A nanobody against a HicB family antitoxin

A leucine projects from a helix near the end of the target, offering a hydrophobic surface beside a short strand and a proline-containing loop. The target is a type II toxin-antitoxin system HicB family antitoxin from Pirellulaceae, possibly a single domain of it, and the binder is a nanobody. All structures and binding outcomes here are in silico predictions, not measurements.

Target sequence: MSYYVIIETDQGYTIAGVREGSNAETAAQEAGGVLIDDARYHTLEQALNVLSAMPSPFPSKAMG

Starting nanobody: QVQLVESGGGLVQAGGSLRLSCAASGRTDRIKYVGWFRQAPGKERDIVAAIASGNGNTYYADSVKGRFTISRDNAKNTVYLQMNSLKPEDTAVYYCNARVRSPGTGEYYDSWGQGTQVTVSS

Predicted complex (target, then binder):
Amino acid sequence: MSYYVIIETDQGYTIAGVREGSNAETAAQEAGGVLIDDARYHTLEQALNVLSAMPSPFPSKAMG
Amino acid sequence: QVQLVESGGGLVQAGGSLRLSCAASGRTDRIKYVGWFRQAPGKERDIVAAIASGNGNTYYADSVKGRFTISRDNAKNTVYLQMNSLKPEDTAVYYCNARVRSPGTGEYYDSWGQGTQVTVSS
Repeated sequence: MSYYVIIETDQGYTIAGVREGSNAETAAQEAGGVLIDDARYHTLEQALNVLSAMPSPFPSKAMG
Repeated sequence: QVQLVESGGGLVQAGGSLRLSCAASGRTDRIKYVGWFRQAPGKERDIVAAIASGNGNTYYADSVKGRFTISRDNAKNTVYLQMNSLKPEDTAVYYCNARVRSPGTGEYYDSWGQGTQVTVSS
């Protein structure tokens, strides 16, 4: 993966990996979601740290 | 400060299912996310799935989407990996990981379990 992006899906926020030669919009669509901003993360660990700080889009899911 | 104990690995036929458990203890209030990783012989350790502690958002590697489900039981401080439709290429040692925030500095560190073997026969 060349970088990672945060997307919003009907199941909440998640991460999509962007393949070399592709783009963020394509990666989001293939993962079933939409981009939330223009941020790009060089490592999966960076993206996971950000995902951990995102709000829950569905309050019932935040309780686990 | 955070201890992790995996369980649930074993030998299973292709197409079968297993459920892995990762029980966390210690300063579990500082866990940002819990991830499952796997490592096959001669390969790098790769992420399988992760779940964020506070918001419940999840991540899955493409190779397991639709087959594996990560979940959390907050009362038990335990994260599960339900593995369905298992394939021989899922054979690996599976490790539980917690990313933990250090107090005062803002640094993160990883805590790892000892690993549990999953073997999928054809």

Residues are numbered sequentially along each chain, not by an antibody scheme. The leucine is target Leu48, and its helix also carries Leu44, Glu45, Asn49, Leu51 and Ser52. The strand holds Tyr13 to Ile15, and the loop runs from Met54 to Pro57. The starting nanobody meets this site mostly through CDR2, helped by CDR1 and framework Ile47, and serves as the current lead until a variant improves on it.

The first step, A52M, changes a CDR2 alanine that rests against target Ser52. The variant complex is predicted to be much weaker than that of the current lead. No reliable pose emerges, so contacts cannot explain the loss. The longer side chain may be hard to accommodate in this particular background.

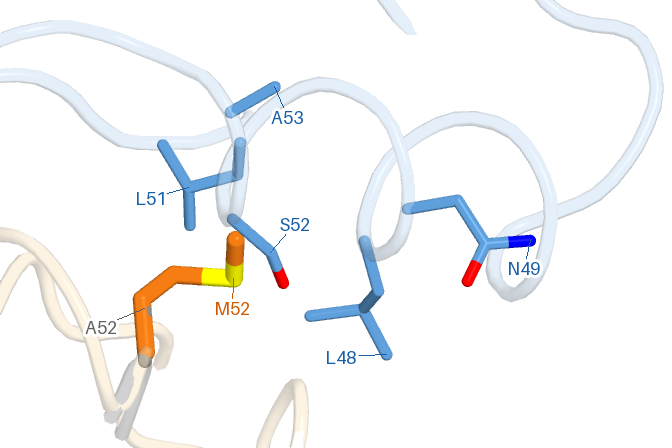
A52M laid onto the earlier pose near target Leu48, Leu51 and Ser52, with the old side chain gray, the new one orange and target residues blue. These views use one predicted model apiece and draw its polar contacts as dashes; only those that persist from model to model count as bonds in the text.

G54Y replaces a CDR2 glycine that has no lasting contact with the target. Compared with the current lead, it produces far looser predicted binding, and the binder has no clear placement. Glycine permits backbone angles that other residues resist, and the turn leading to binder Asn55 may need them.

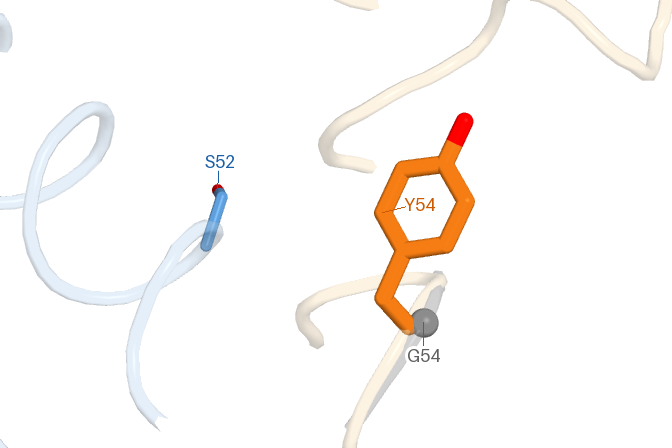
G54Y laid onto the earlier pose near target Ser52.

Y33T+G56S alters CDR1 Tyr33, which lies against target Leu48, and CDR2 Gly56, which makes no steady contact. This variant is predicted to bind more loosely than the current lead, and its pose is uncertain. Threonine would cover less of the leucine than an aromatic ring does, though either edit could be responsible.

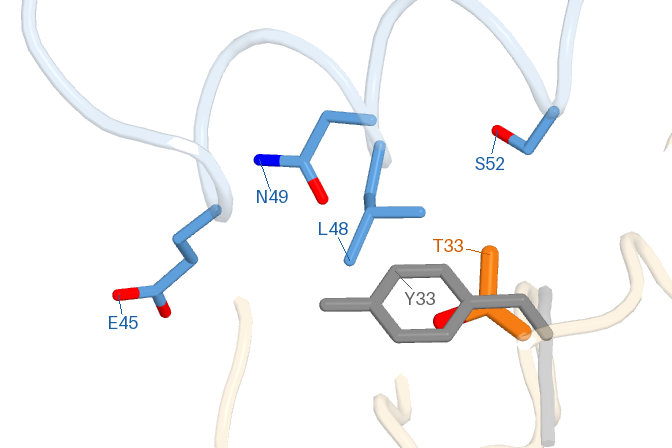
Y33T with target Glu45, Leu48, Asn49 and Ser52.

Y33Q changes the same tyrosine over target Leu48, this time alone. Predicted binding is greatly diminished, with no dependable pose. The loss belongs to this one position, and suggests that a flexible polar side chain cannot replace a broad ring against the leucine.

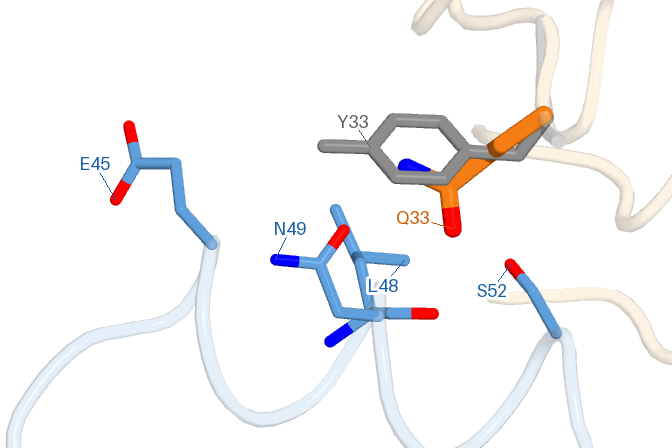
Y33Q laid onto the earlier pose near target Glu45, Leu48, Asn49 and Ser52.

N57T edits a CDR2 asparagine that hydrogen-bonds to the backbone of target Tyr13 and nestles against Tyr13 and Leu51. Should it be adopted, the target is expected to be held far more weakly. The model finds no convincing arrangement. Threonine is shorter and branches next to the backbone, so it may fit poorly between strand and helix.

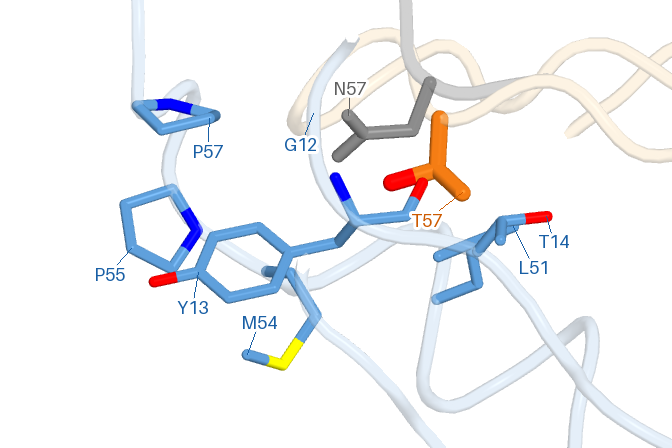
N57T laid onto the earlier pose near target Tyr13, Thr14 and Leu51.

Y33A+G54P combines an edit at the ring on target Leu48 with one at a glycine lacking steady contacts. With both applied, computed binding is much reduced, and the pose is unresolved. Alanine removes the ring and proline restricts the turn, and either might be enough.

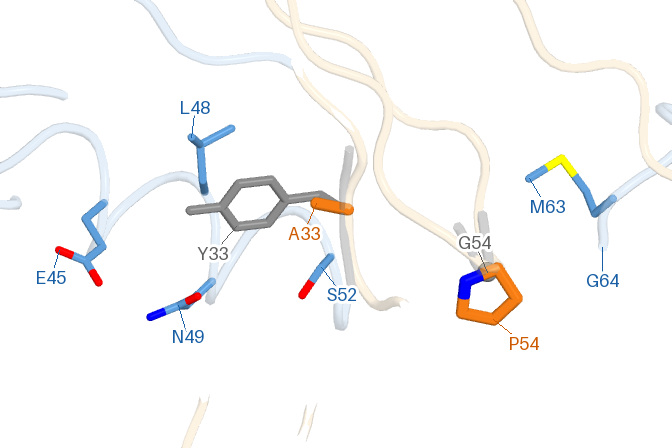
Y33A+G54P with target Glu45, Leu48, Asn49 and Ser52.

In N57T+T58S+R99N, binder Asn57 starts out against target Tyr13 and Leu51, Thr58 makes a backbone hydrogen bond to target Thr14, and CDR3 Arg99 grazes target Glu45 and Asn49. The modelled complex is far weaker than that of the current lead and has no settled geometry. N57T does as much alone, so little can be learned about its companions.

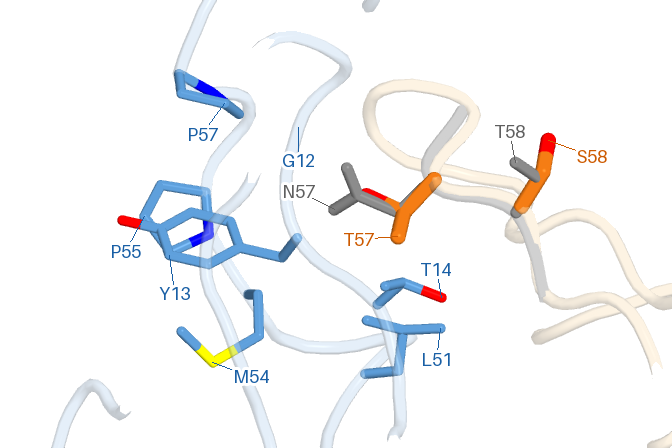
N57T and T58S laid onto the earlier pose near target Tyr13, Thr14 and Leu51.

Y33I+A52Y changes the binder residues resting on target Leu48 and Ser52, respectively. It produces much looser predicted binding than the current lead, without a trustworthy pose. A ring added at 52 apparently does not make up for one removed at 33, and may bring crowding of its own.

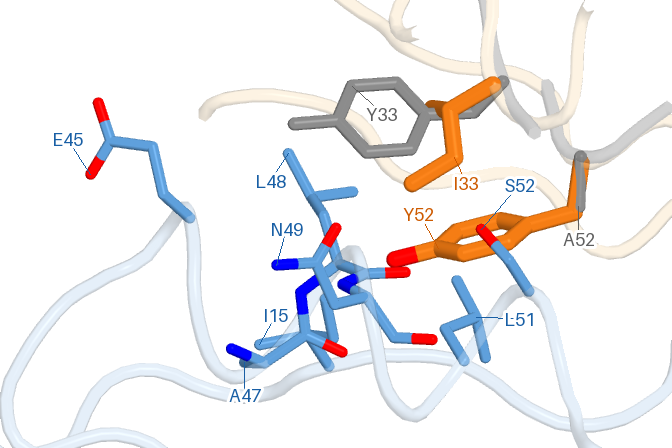
Y33I+A52Y laid onto the earlier pose near target Leu48, Leu51 and Ser52.

N57L+T58L replaces the two residues hydrogen-bonded to the backbone of target Tyr13 and to Thr14, the first of which also touches Leu51. In predicted binding, the variant is about level with the current lead, which stays in place. Binder Leu57 loses the hydrogen bond but lies against target Tyr13, Leu51 and Pro57, while Leu58 keeps the backbone bond to Thr14. Leucine resembles asparagine in reach and branching, as threonine does not, so shape may matter most at 57, with added packing offsetting the lost bond.

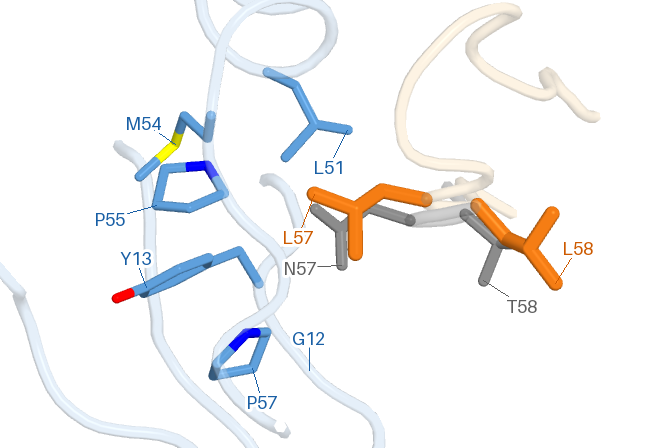
N57L+T58L with target Tyr13, Leu51 and Pro57.

A50F+T58N edits a CDR2 alanine touching target Leu48 and the threonine bonded to target Thr14. Predicted binding is sharply diminished, and no firm pose remains. Since position 58 bonds through its backbone and tolerates leucine, the likelier cause is phenylalanine crowding Leu48, although the edits are not separated.

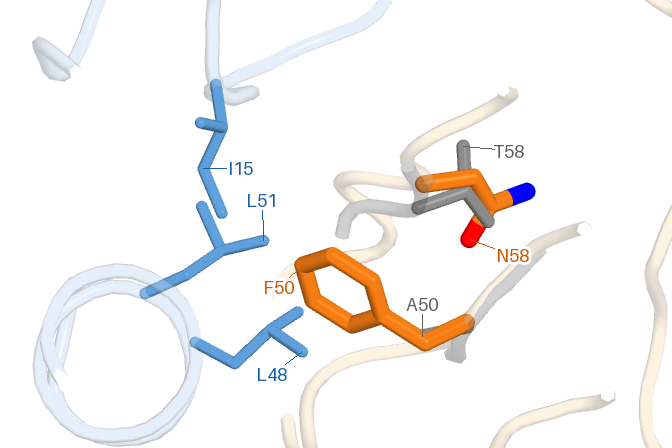
A50F+T58N laid onto the earlier pose near target Ile15, Leu48 and Leu51.

R30S replaces a CDR1 arginine with no persistent target contact. Should it be adopted, the target is predicted to be held more tightly, and the variant becomes the current lead. Ser30 makes no steady contact either, so the contacts leave the gain unexplained. An indirect effect on the loop carrying Tyr33 is possible.

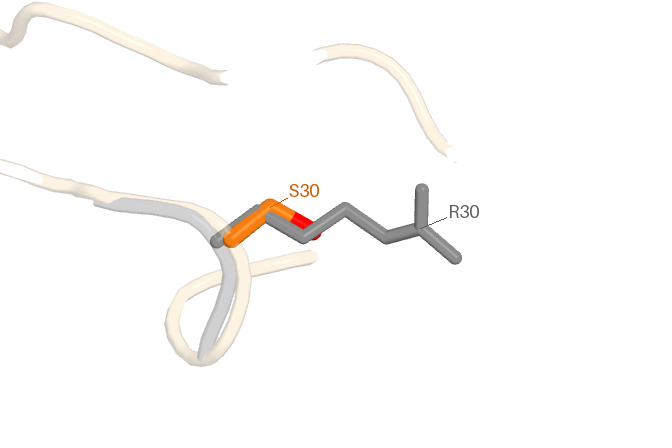
R30S, with no target residue close enough to be drawn.

Y33P+G56L+Y108L, made on this new lead, changes the tyrosine on target Leu48, a glycine without steady contacts, and CDR3 Tyr108, which brushes target Asn49. With these applied, binding is expected to be far weaker, and the binder cannot be placed with confidence. Losing the ring at 33 could account for this, as in earlier steps, but the other edits may contribute.

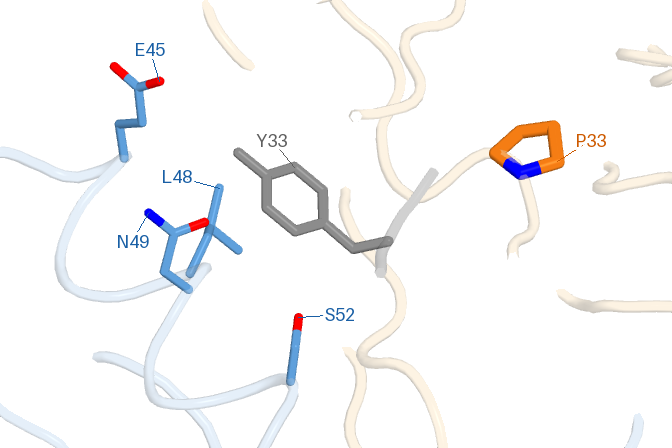
Y33P laid onto the earlier pose near target Glu45, Leu48, Asn49 and Ser52.

G54A+Y59W+Y108R edits the turn glycine, which has no steady contact, CDR2 Tyr59, which lies across target Ile15 and Leu44, and the tyrosine brushing target Asn49. The complex is computed to be much weaker than that of the current lead, with no credible pose. A stiffer turn or an oversized ring at 59 could be the cause, and the new arginine cannot be excluded.

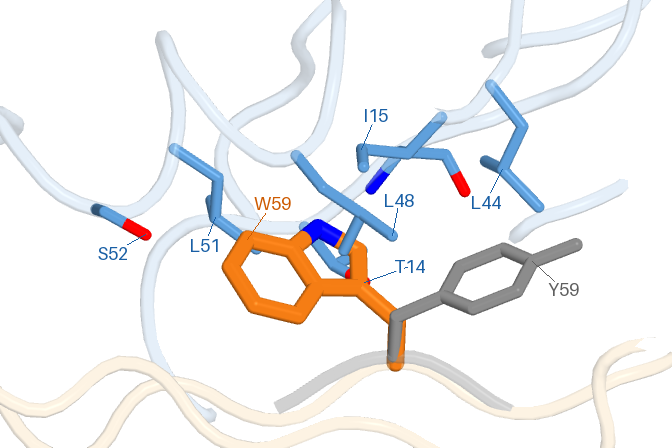
Y59W laid onto the earlier pose near target Ile15, Leu44 and Leu48.

R101Q+Y108L changes two CDR3 residues, an arginine without lasting contacts and the tyrosine at the edge of target Asn49. It produces tighter predicted binding than the current lead, and both edits are carried forward. Gln101 has no steady contact and Leu108 only skims Asn49, so the contacts neither explain the gain nor show which edit supplies it.

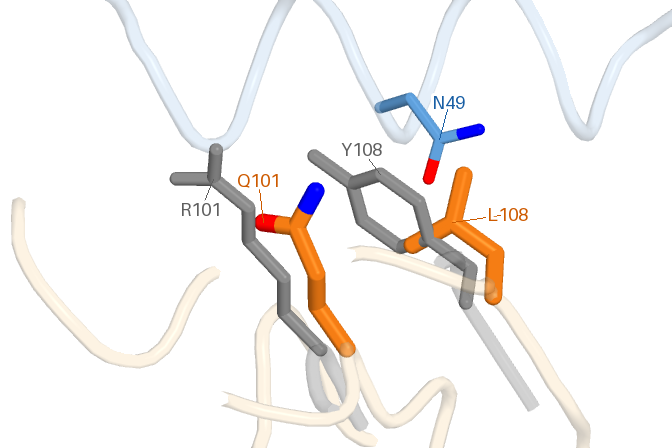
R101Q+Y108L with target Asn49.

V34T+A52M+R99N alters a CDR1 valine with no steady contact, the alanine on target Ser52, and the arginine that now grazes only target Asn49. This variant is predicted to bind far more tightly than the current lead, and takes its place. Binder Met52 lies against target Leu51 as well as Ser52, Asn99 lightly touches Glu45 and Asn49, and Thr34 makes no steady contact. Methionine against leucine is a plausible source of added hydrophobic packing, yet A52M alone fares badly in the starting design. Its value seems to depend on its companions or on the earlier edits, and no single edit can take the credit.

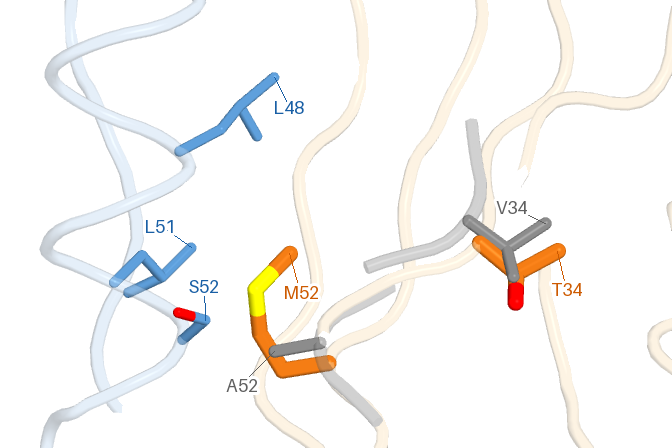
A52M and V34T with target Leu48, Leu51 and Ser52.

Y59I+L108H replaces the ring across target Ile15 and Leu44 and the leucine skimming target Asn49. Predicted binding is greatly diminished relative to the current lead, and the pose becomes unreliable. Isoleucine may be too short to span the gap from strand to helix, though the histidine could share the blame.

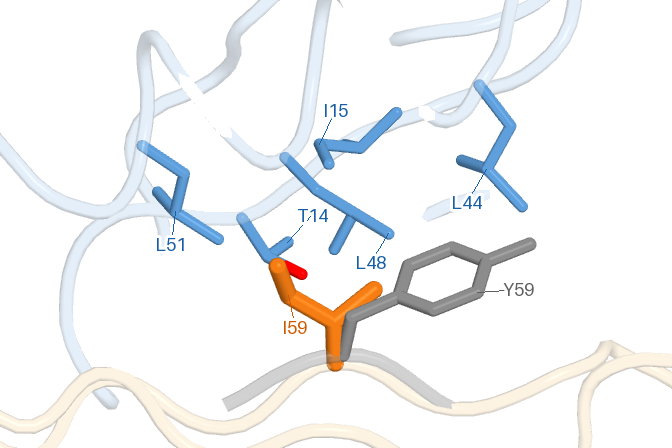
Y59I laid onto the earlier pose near target Ile15, Leu44 and Leu48.

The best design overall is therefore R30S+V34T+A52M+R99N+R101Q+Y108L. It has a confidently modelled interface and is predicted to bind far more tightly than the starting nanobody.

Final nanobody: QVQLVESGGGLVQAGGSLRLSCAASGRTDSIKYTGWFRQAPGKERDIVAAIMSGNGNTYYADSVKGRFTISRDNAKNTVYLQMNSLKPEDTAVYYCNANVQSPGTGELYDSWGQGTQVTVSS

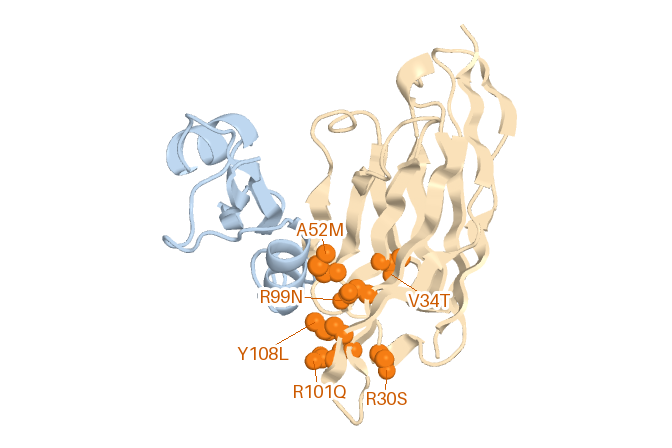
The whole final complex, with the target pale blue, the binder pale orange and side chains that differ from the start as orange spheres.

For this target, the predictions favor hydrophobic cover along the helix, joined to hydrogen bonds with the neighboring backbone. Binder Tyr33 covers target Leu48 and reaches Asn49, Tyr59 spans Ile15 and Leu44, and Ile47 and Lys32 rest on Leu44 and Ser52. Methionine at binder position 52 extends the cover to Leu51, but is favored only in the edited background. Binder Asn55, never varied, bonds to the backbone of target Leu51, Ser52 and Met54. Binder Asn57 bonds to the backbone of target Tyr13 and, in the final design, Pro55. Leucines at 57 and 58 together serve about as well as the original pair in the starting design, with 58 holding target Thr14 through its backbone.

The predictions argue against removing the ring at binder position 33, placing threonine at 57 or replacing Gly54. Less certainly, since the edits came in groups, they discourage bulk at 50, a large ring at 52, and changes to Gly56 or Tyr59. At the binder's periphery, the favored designs have neutral polar residues in place of arginines 30, 99 and 101, with threonine at 34 and leucine at 108, for reasons the contacts do not reveal. Binder Asp110 ends up close to the like-charged target Glu45, a possible repulsion that remains untested.